User: What is the target, and where does the antibody sit?

Model: It is the SET domain of the histone-lysine N-methyltransferase SETD7 from Halocynthia roretzi. The antibody Fv is modelled against several loops, neighbouring strands and the domain's C-terminal end. Structures and changes in binding here are predictions, not measurements.

User: Here are the sequences, numbered sequentially along each chain rather than by an antibody scheme.

Target: ELVYAAPSKIPNAGEGLYAKCDVDQDTVMAFYNGVRLKQDEVENRDWSQNSNTISLTDDIAIDVPEEYVSTDNYCASLGHKVNHSFDPNCRYDIYQHPRFGFIKCVRTIRGVSEGDELTVHYT

Starting design: VH: QVELVQSGAEVKKPGESLKISCKGSGYNFNDYLIGWVRQAPGKGLEWMGEILPARSETEYSPSFQGQVTISADKSISTAYLQWSSLKASDTAMYYCARGTKEINGAQYWGQGTLVTVSS VL: DIALTQPASVSGSPGQSITISCTGTSSDTRYFNFVSWYQQHPGKAPKLMIYEASQRPSGVSNRFSGSKSGNTASLTISGLQAEDEADYYCSSDAGSKGLLVFGGGTKLTVL

Computed backbone of the complex, before any changes:
């Protein structure tokens, strides 16, 4: 697990997401809560794959791809806790999954040190 | 249902000041960026800049830095675009637009405010 | 910053398919993961048709599809209809400070 949630250093921003260790540029730090599956797709697959699936609407569920899930280091859906900055150290990016389609992630755009708050441009 | 409603059309003379508005409803206004887009007559779209209302943080495209002021009033869920001294070249349609954290694009648009600046 | 180039106009006949290109100046193709396409009819606000290069918002016809290859994104409209006659803009969030940049626009004429 590369990230943790804690109160943001940004005034009035609530919680933020932080790096657990030093990481290089282009590192996937977290998945954003924008990976959507249709509910019927979730219902029609092996239910053992749904342990990390959360319903968002009647029609849409959120899922974390299995190759990014470790037994002890899972950090699902924490990308939505990333705060905005106009001088960010991360960006949202696309990961193409052969089975689930593409997902959105939080990826570093420069080196980040342990304890740094991660930020993205929300657009 | 998310909605952005802009103030009405304006006819102004060069040198006058102007403040136009964009009222957001149907969502938590403070948590989403609101941007302003200019479209001169017969021309394309230009992103002018944007504001995060929760923290009153603004950023401007280089072409518009120092040319306009973007602001927001959280208590009435309204963003503003203002000029201290209008020029004829400010004649354009102005849109406000909102992105979303889930979709990387400007999904919601106001109806536009036509600003005409002429002698 | 990235500049986005579109053809000034394209045309097609009802029932045909057409493709509008959007080419950027950056060699970093990661910026094209987040190309959006907007449709604008005269006198109306733009409407988001494609986001994240290839995804359609709810309510947008499946006749509209998007793709990318290298530093070029493409919008394809199949089964062309008279109502598709409009201006089309691509955009990317690869501008300064993550701000949007628009292409110059393409006028689609349906003959």
């Amino acid at each position: 697990e590369l990230v943790y949630a804690a109160p943001s250093k940004i005034p009035n921003a609530g919680e933020g997401l932080y790096a657990k260790c030093d990481v290089d540029q282009d590192t996937v730090m977290a998945f954003y809560n924008g990976v959507r599956l249709k509910q019927d797709e979730v219902e029609n697959r092996d239910w053992s794959q749904n342990s990390n699936t959360i319903s968002l609407t009647d029609d849409i569920a959120i899922d974390v791809p299995e190759e990014y899930v470790s037994t002890d280091n899972y950090c699902a859906s924490l990308g939505h806790k990333v705060n905005h900055s106009f001088d960010p150290n991360c960006r949202y990016d696309i990961y193409q999954h052969p089975r689930f389609g593409f997902i959105k992630c939080v990826r570093t755009i420069r080196g980040v040190s342990e304890g740094d708050e991660l930020t993205v441009h929300y657009t | 249902q998310v909605e952005l409603v802009q103030s009405g059309a304006e006819v102004k003379k060069p040198g006058e000041s102007l403040k136009i508005s964009c009222k957001g409803s149907g969502y938590n206004f403070n948590d989403y960026l609101i941007g302003w887009v200019r479209q001169a007559p017969g021309k394309g779209l230009e992103w002018m800049g944007e504001i995060l209302p929760a923290r009153s943080e603004t950023e401007y495209s280089p072409s518009f830095q120092g040319q306009v002021t973007i602001s927001a009033d959280k208590s009435i869920s309204t963003a503003y675009l203002q000029w201290s001294s209008l020029k004829a070249s400010d004649t354009a349609m102005y849109y406000c637009a909102r992105g979303t954290k889930e979709i990387n694009g400007a999904q919601y648009w106001g109806q536009g405010t036509l600003v005409t600046v002429s002698s | 910053d990235i500049a986005l180039t579109q053809p000034a106009s394209v045309s097609g006949s009802p029932g045909q398919s057409i493709t509008i290109s959007c080419t950027g100046t950056s060699s970093d193709t990661r910026y094209f993961n987040f190309v959006s396409w907007y449709q604008q009819h005269p006198g109306k606000a733009p409407k988001l048709m494609i986001y994240e290069a290839s995804q359609r918002p709810s309510g947008v016809s499946n006749r509209f599809s998007g793709s990318k290859s290298g530093n070029t994104a493409s919008l394809t409209i199949s089964g062309l209809q008279a109502e598709d006659e409009a201006d089309y803009y691509c955009s990317s969030d690869a501008g300064s400070k993550g701000l949007l940049v628009f292409g110059g626009g393409t006028k689609l004429t349906v003959l």

Which contacts does it start with?

Model: Heavy-chain residues gather around target His84, Phe86 and His121 to Thr123. Light-chain Arg30 and Glu52 form salt bridges with target Asp26 and Lys104, respectively. Each variant is compared with the template, the best design so far.

User: What does light-chain Leu100→Trp do?

Model: Predicted binding is about the same, so the template stays. This CDR-L3 leucine has no lasting hold on the target, whereas tryptophan reaches target Thr123. Light-chain Arg30 also comes near target Arg91, and their like charges may offset any gain.

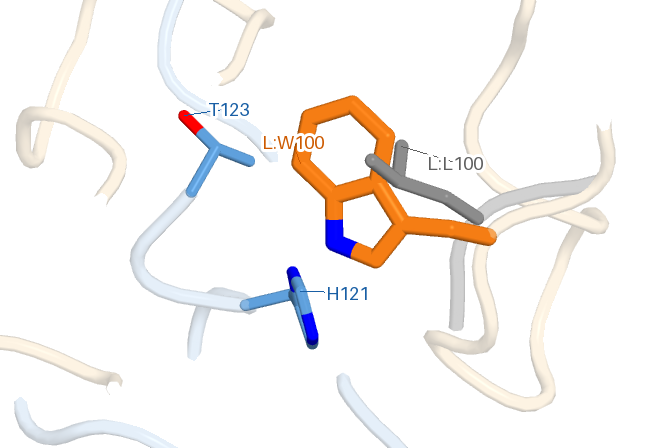
Light-chain Leu100→Trp near target His121 and Thr123, with the old side chain gray, the new one orange and target residues blue. Throughout, dashed lines are the polar contacts of just the one model drawn; a bond that most other predictions lack is treated as absent in the text.

User: And heavy-chain Glu57→Gln with light-chain Tyr31→Glu?

Model: The model sees little difference, and neither is kept. Heavy-chain position 57 in CDR-H2 only grazes target His84 and Phe86 either way, and light-chain position 31 in CDR-L1 has no persistent contact. Heavy-chain Arg55 loses its hydrogen bond to the target His84 backbone, at no evident cost.

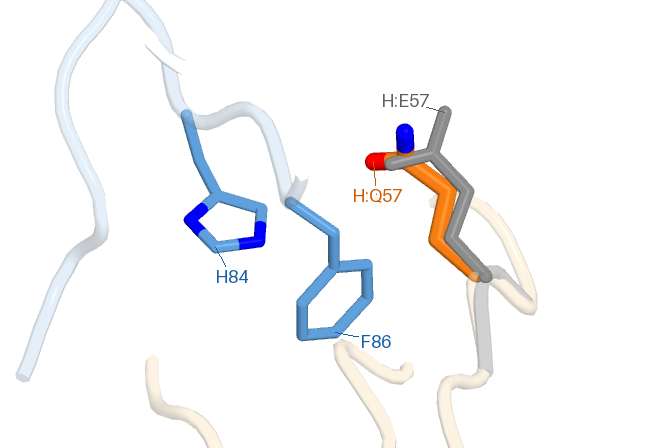
Heavy-chain Glu57→Gln beside target His84 and Phe86.

User: What about heavy-chain Leu33→Phe?

Model: This variant is expected to be a far weaker binder and is dropped. The CDR-H1 leucine nestles among target His84, Phe86, Tyr122 and Thr123. With phenylalanine the antibody cannot be placed reliably, perhaps because the rigid ring is too large for that space.

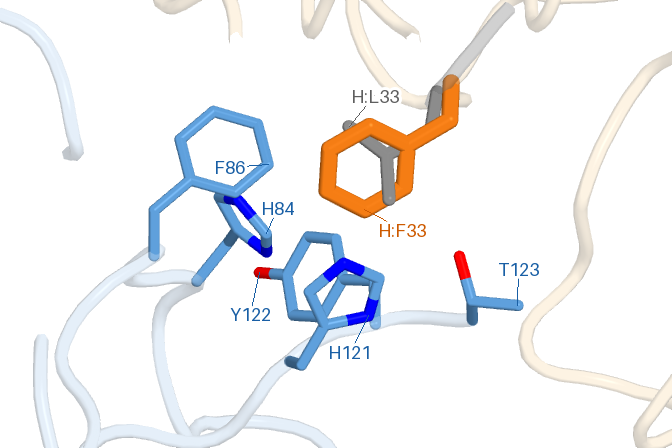
Heavy-chain Leu33→Phe laid onto the template's pose, among target His84, Phe86, Tyr122 and Thr123.

User: How does heavy-chain Leu52→Gln fare with heavy-chain Lys101→Leu?

Model: The pair is predicted to impair binding severely, so the template stands. Leu52 in CDR-H2 rests against target His84, and Lys101 in CDR-H3 against target Tyr122. The variant has no dependable binding arrangement, and neither mutation can be blamed separately.

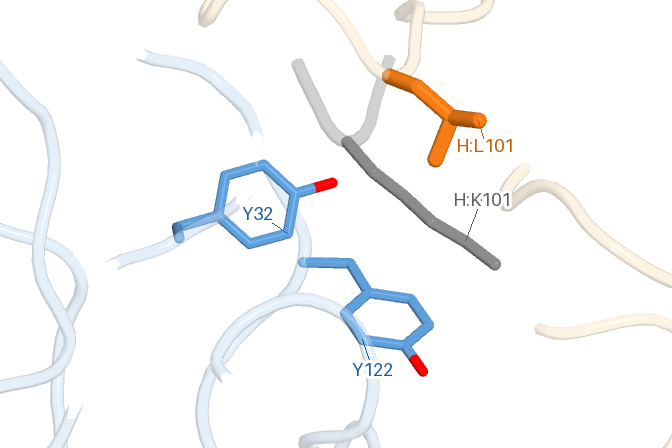
Heavy-chain Lys101→Leu laid onto the template's pose, near target Tyr32 and Tyr122.

User: What about light-chain Asn33→Ile with light-chain Gly98→Leu?

Model: Predicted binding hardly changes, and neither is kept. Isoleucine in CDR-L1 gains a contact with target Arg91. In CDR-L3, leucine lies against target Pro88 and His121, where glycine only brushes the latter. The contacts do not explain why this extra packing brings no gain.

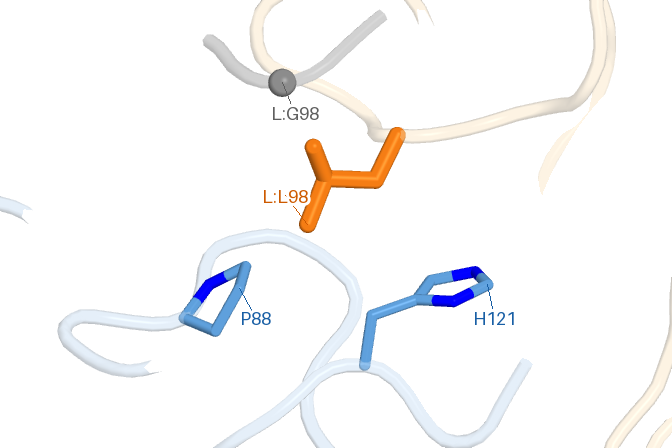
Light-chain Gly98→Leu beside target Pro88 and His121.

User: And heavy-chain Glu59→Trp with light-chain Leu100→Gln?

Model: By the model, this variant is far less likely to bind, and it is set aside. Glu59 in CDR-H2 lies against target Phe86, while Leu100 has no stable target contact. The variant's placement is uncertain. Tryptophan might crowd Phe86, or glutamine might unsettle the antibody's own packing.

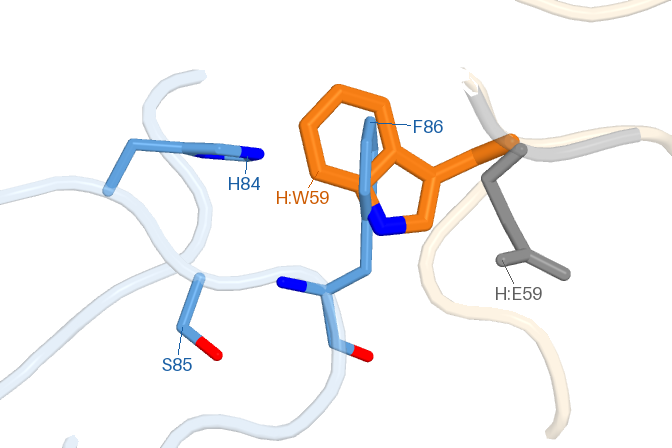
Heavy-chain Glu59→Trp laid onto the template's pose, near target His84, Ser85 and Phe86.

User: What does heavy-chain Glu102→Ala do?

Model: It is predicted to improve binding, and the variant becomes the template. The CDR-H3 glutamate merely skims target Lys104. Alanine settles against target Ile54 and Tyr92, and its backbone hydrogen-bonds to target Lys104, Tyr122 and Thr123. The backbones of heavy-chain Thr100 and Lys101 also bond to target Ser55. A small, uncharged side chain probably lets the loop approach this hydrophobic patch without burying a charge.

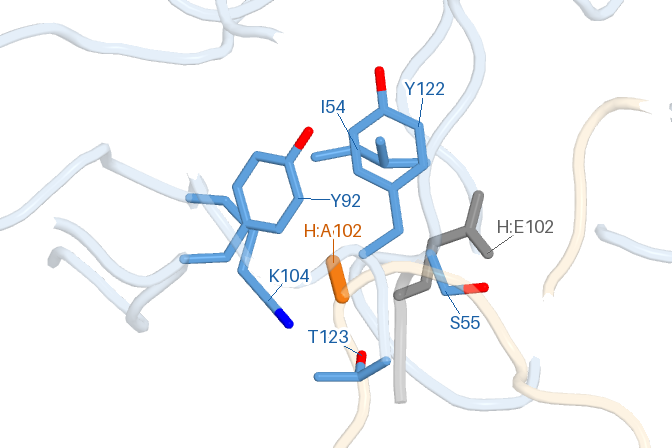
Heavy-chain Glu102→Ala among target Ile54, Tyr92, Lys104, Tyr122 and Thr123.

User: How about heavy-chain Thr58→Ser with heavy-chain Thr100→Ser?

Model: This variant is expected to be a stronger binder, and both mutations join the template. Position 58 in CDR-H2 grazes target Phe86 either way. Position 100 in CDR-H3 keeps its bond to target Ser55 and adds a backbone-to-backbone hydrogen bond with target Thr123, while light-chain Lys97 and Leu99 reach target Phe86. Losing a methyl group may let CDR-H3 sit closer, but the two mutations' effects cannot be separated.

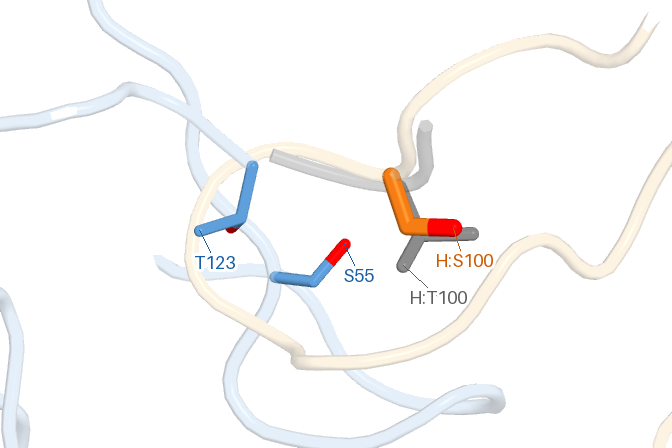
Heavy-chain Thr100→Ser near target Ser55 and Thr123.

User: And heavy-chain Ala102→Phe?

Model: The model makes this variant less likely to bind, so alanine stays. Phenylalanine still meets target Ile54 and Tyr92, but the backbone bonds to target Lys104 and Tyr122 disappear. Together with the glutamate result, this suggests that small size matters here.

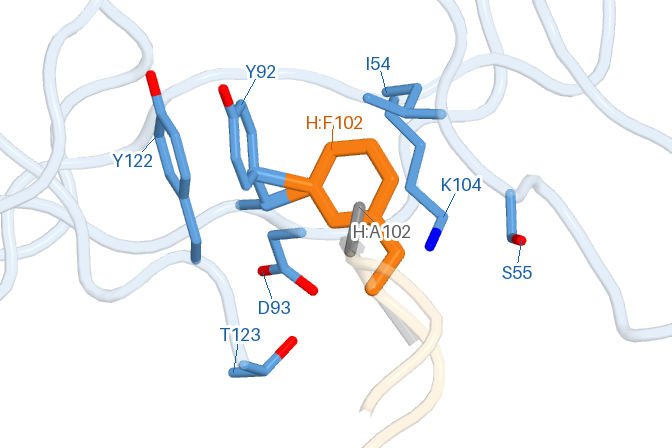
Heavy-chain Ala102→Phe among target Ile54, Tyr92, Lys104 and Tyr122.

User: What about heavy-chain Glu50→Gln with light-chain Ser58→Gly?

Model: Together they are predicted to impair binding and are dropped. In CDR-H2, glutamine still rests on target Phe86 but lacks glutamate's hydrogen bond to target His121. Light-chain position 58 in CDR-L2 keeps its backbone bond to target Asp58, while light-chain Lys97 and Leu99 leave target Phe86. The missing histidine bond is a plausible cause, though not an isolated one.

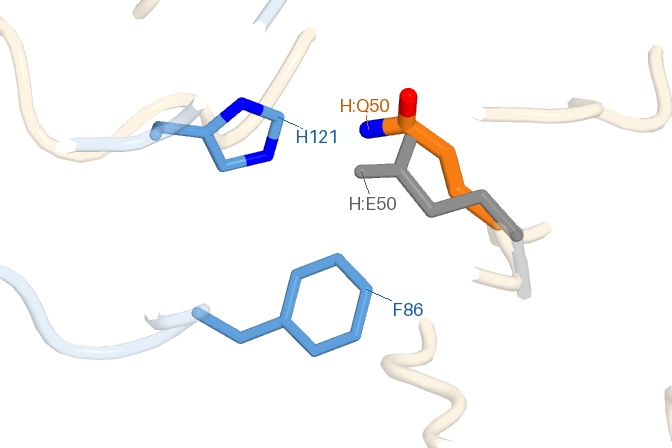
Heavy-chain Glu50→Gln beside target Phe86 and His121.

User: How do heavy-chain Glu57→Ser and Ser58→Gly fare?

Model: Expected binding is much the same, leaving the template unchanged. Glu57 now rests on target Phe86, which serine only brushes, and position 58 remains marginal. Heavy-chain Arg55 again loses its bond to target His84, and light-chain Leu99 leaves target Phe86, without apparent penalty.

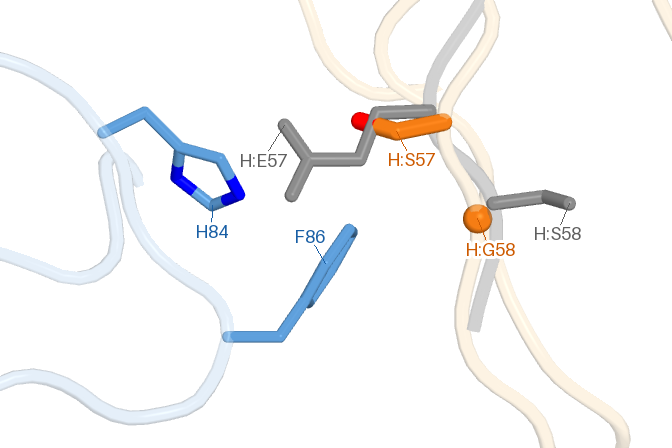
Heavy-chain Glu57→Ser and Ser58→Gly near target His84 and Phe86.

User: And heavy-chain Asn104→Pro?

Model: By the model, this variant is more likely to bind, and it becomes the template. The CDR-H3 asparagine has no lasting contact, whereas proline lies against target Ser55. The antibody shifts, bringing heavy-chain Val2 and Tyr32 onto target Trp47, although heavy-chain Ser100 and Lys101 each lose a backbone bond. Proline's ring may hold the loop in a suitable shape.

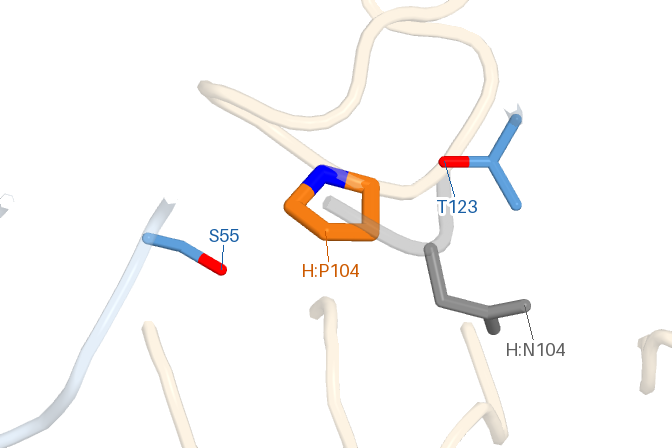
Heavy-chain Asn104→Pro near target Ser55 and Thr123.

User: What does heavy-chain Ser100→Trp do?

Model: A far weaker binder is expected, so serine stays. Tryptophan keeps the contact with target Trp47, adds target Gln39 and Val42, and bonds to the target Thr53 backbone. However, the backbone bond to target Thr123 goes, and heavy-chain Lys101 leaves target Tyr32 and Asn52. The bulk probably displaces the loop.

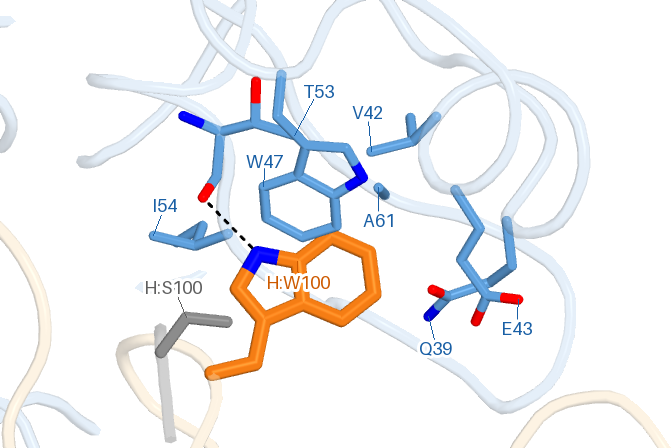
Heavy-chain Ser100→Trp among target Gln39, Val42, Trp47 and Thr53.

User: What about heavy-chain Gly99→Ile?

Model: It is predicted to impair binding and is not kept. Isoleucine presses against target Thr123, which the CDR-H3 glycine only grazes, but the antibody shifts and heavy-chain Val2, Tyr32 and Arg98 all leave target Trp47. That loss seems to outweigh the local gain.

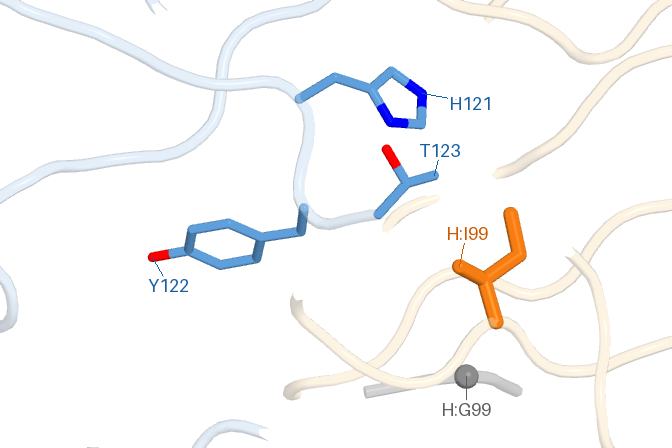
Heavy-chain Gly99→Ile beside target His121, Tyr122 and Thr123.

User: Which design is best overall?

Model: The template with heavy-chain Thr58→Ser, Thr100→Ser, Glu102→Ala and Asn104→Pro is expected to be a far stronger binder than the start, with moderate confidence in its modelled interface.

Final design: VH: QVELVQSGAEVKKPGESLKISCKGSGYNFNDYLIGWVRQAPGKGLEWMGEILPARSESEYSPSFQGQVTISADKSISTAYLQWSSLKASDTAMYYCARGSKAIPGAQYWGQGTLVTVSS VL: DIALTQPASVSGSPGQSITISCTGTSSDTRYFNFVSWYQQHPGKAPKLMIYEASQRPSGVSNRFSGSKSGNTASLTISGLQAEDEADYYCSSDAGSKGLLVFGGGTKLTVL

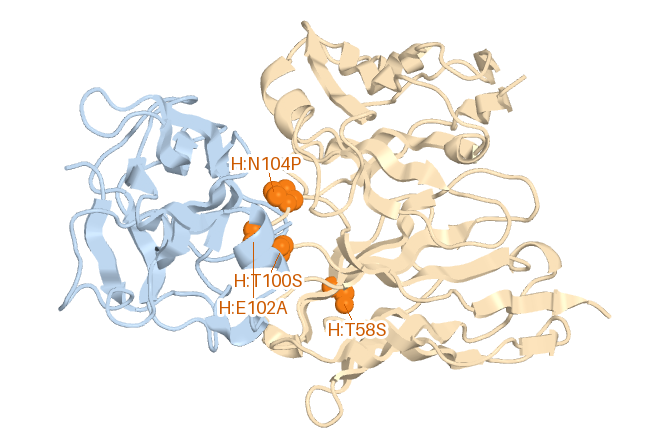
The final complex, with the target pale blue, the antibody pale orange and the mutated side chains as orange spheres.

User: What does this target want from a binder?

Model: The predictions favor a heavy-chain CDR-H3 with small residues at 99, 100 and 102 and proline at 104. Its backbone bonds to target Thr53, Ser55 and Thr123, heavy-chain Lys101 reaches target Ile54 and Tyr92, and several heavy-chain residues surround target Trp47.

Around target His84, Phe86 and His121, they favor keeping heavy-chain Leu33 and, on evidence from paired mutations, heavy-chain Glu50, Leu52 and Glu59. They disfavor larger side chains at heavy-chain 33, 99, 100 and 102, while the added light-chain packing brings no predicted benefit.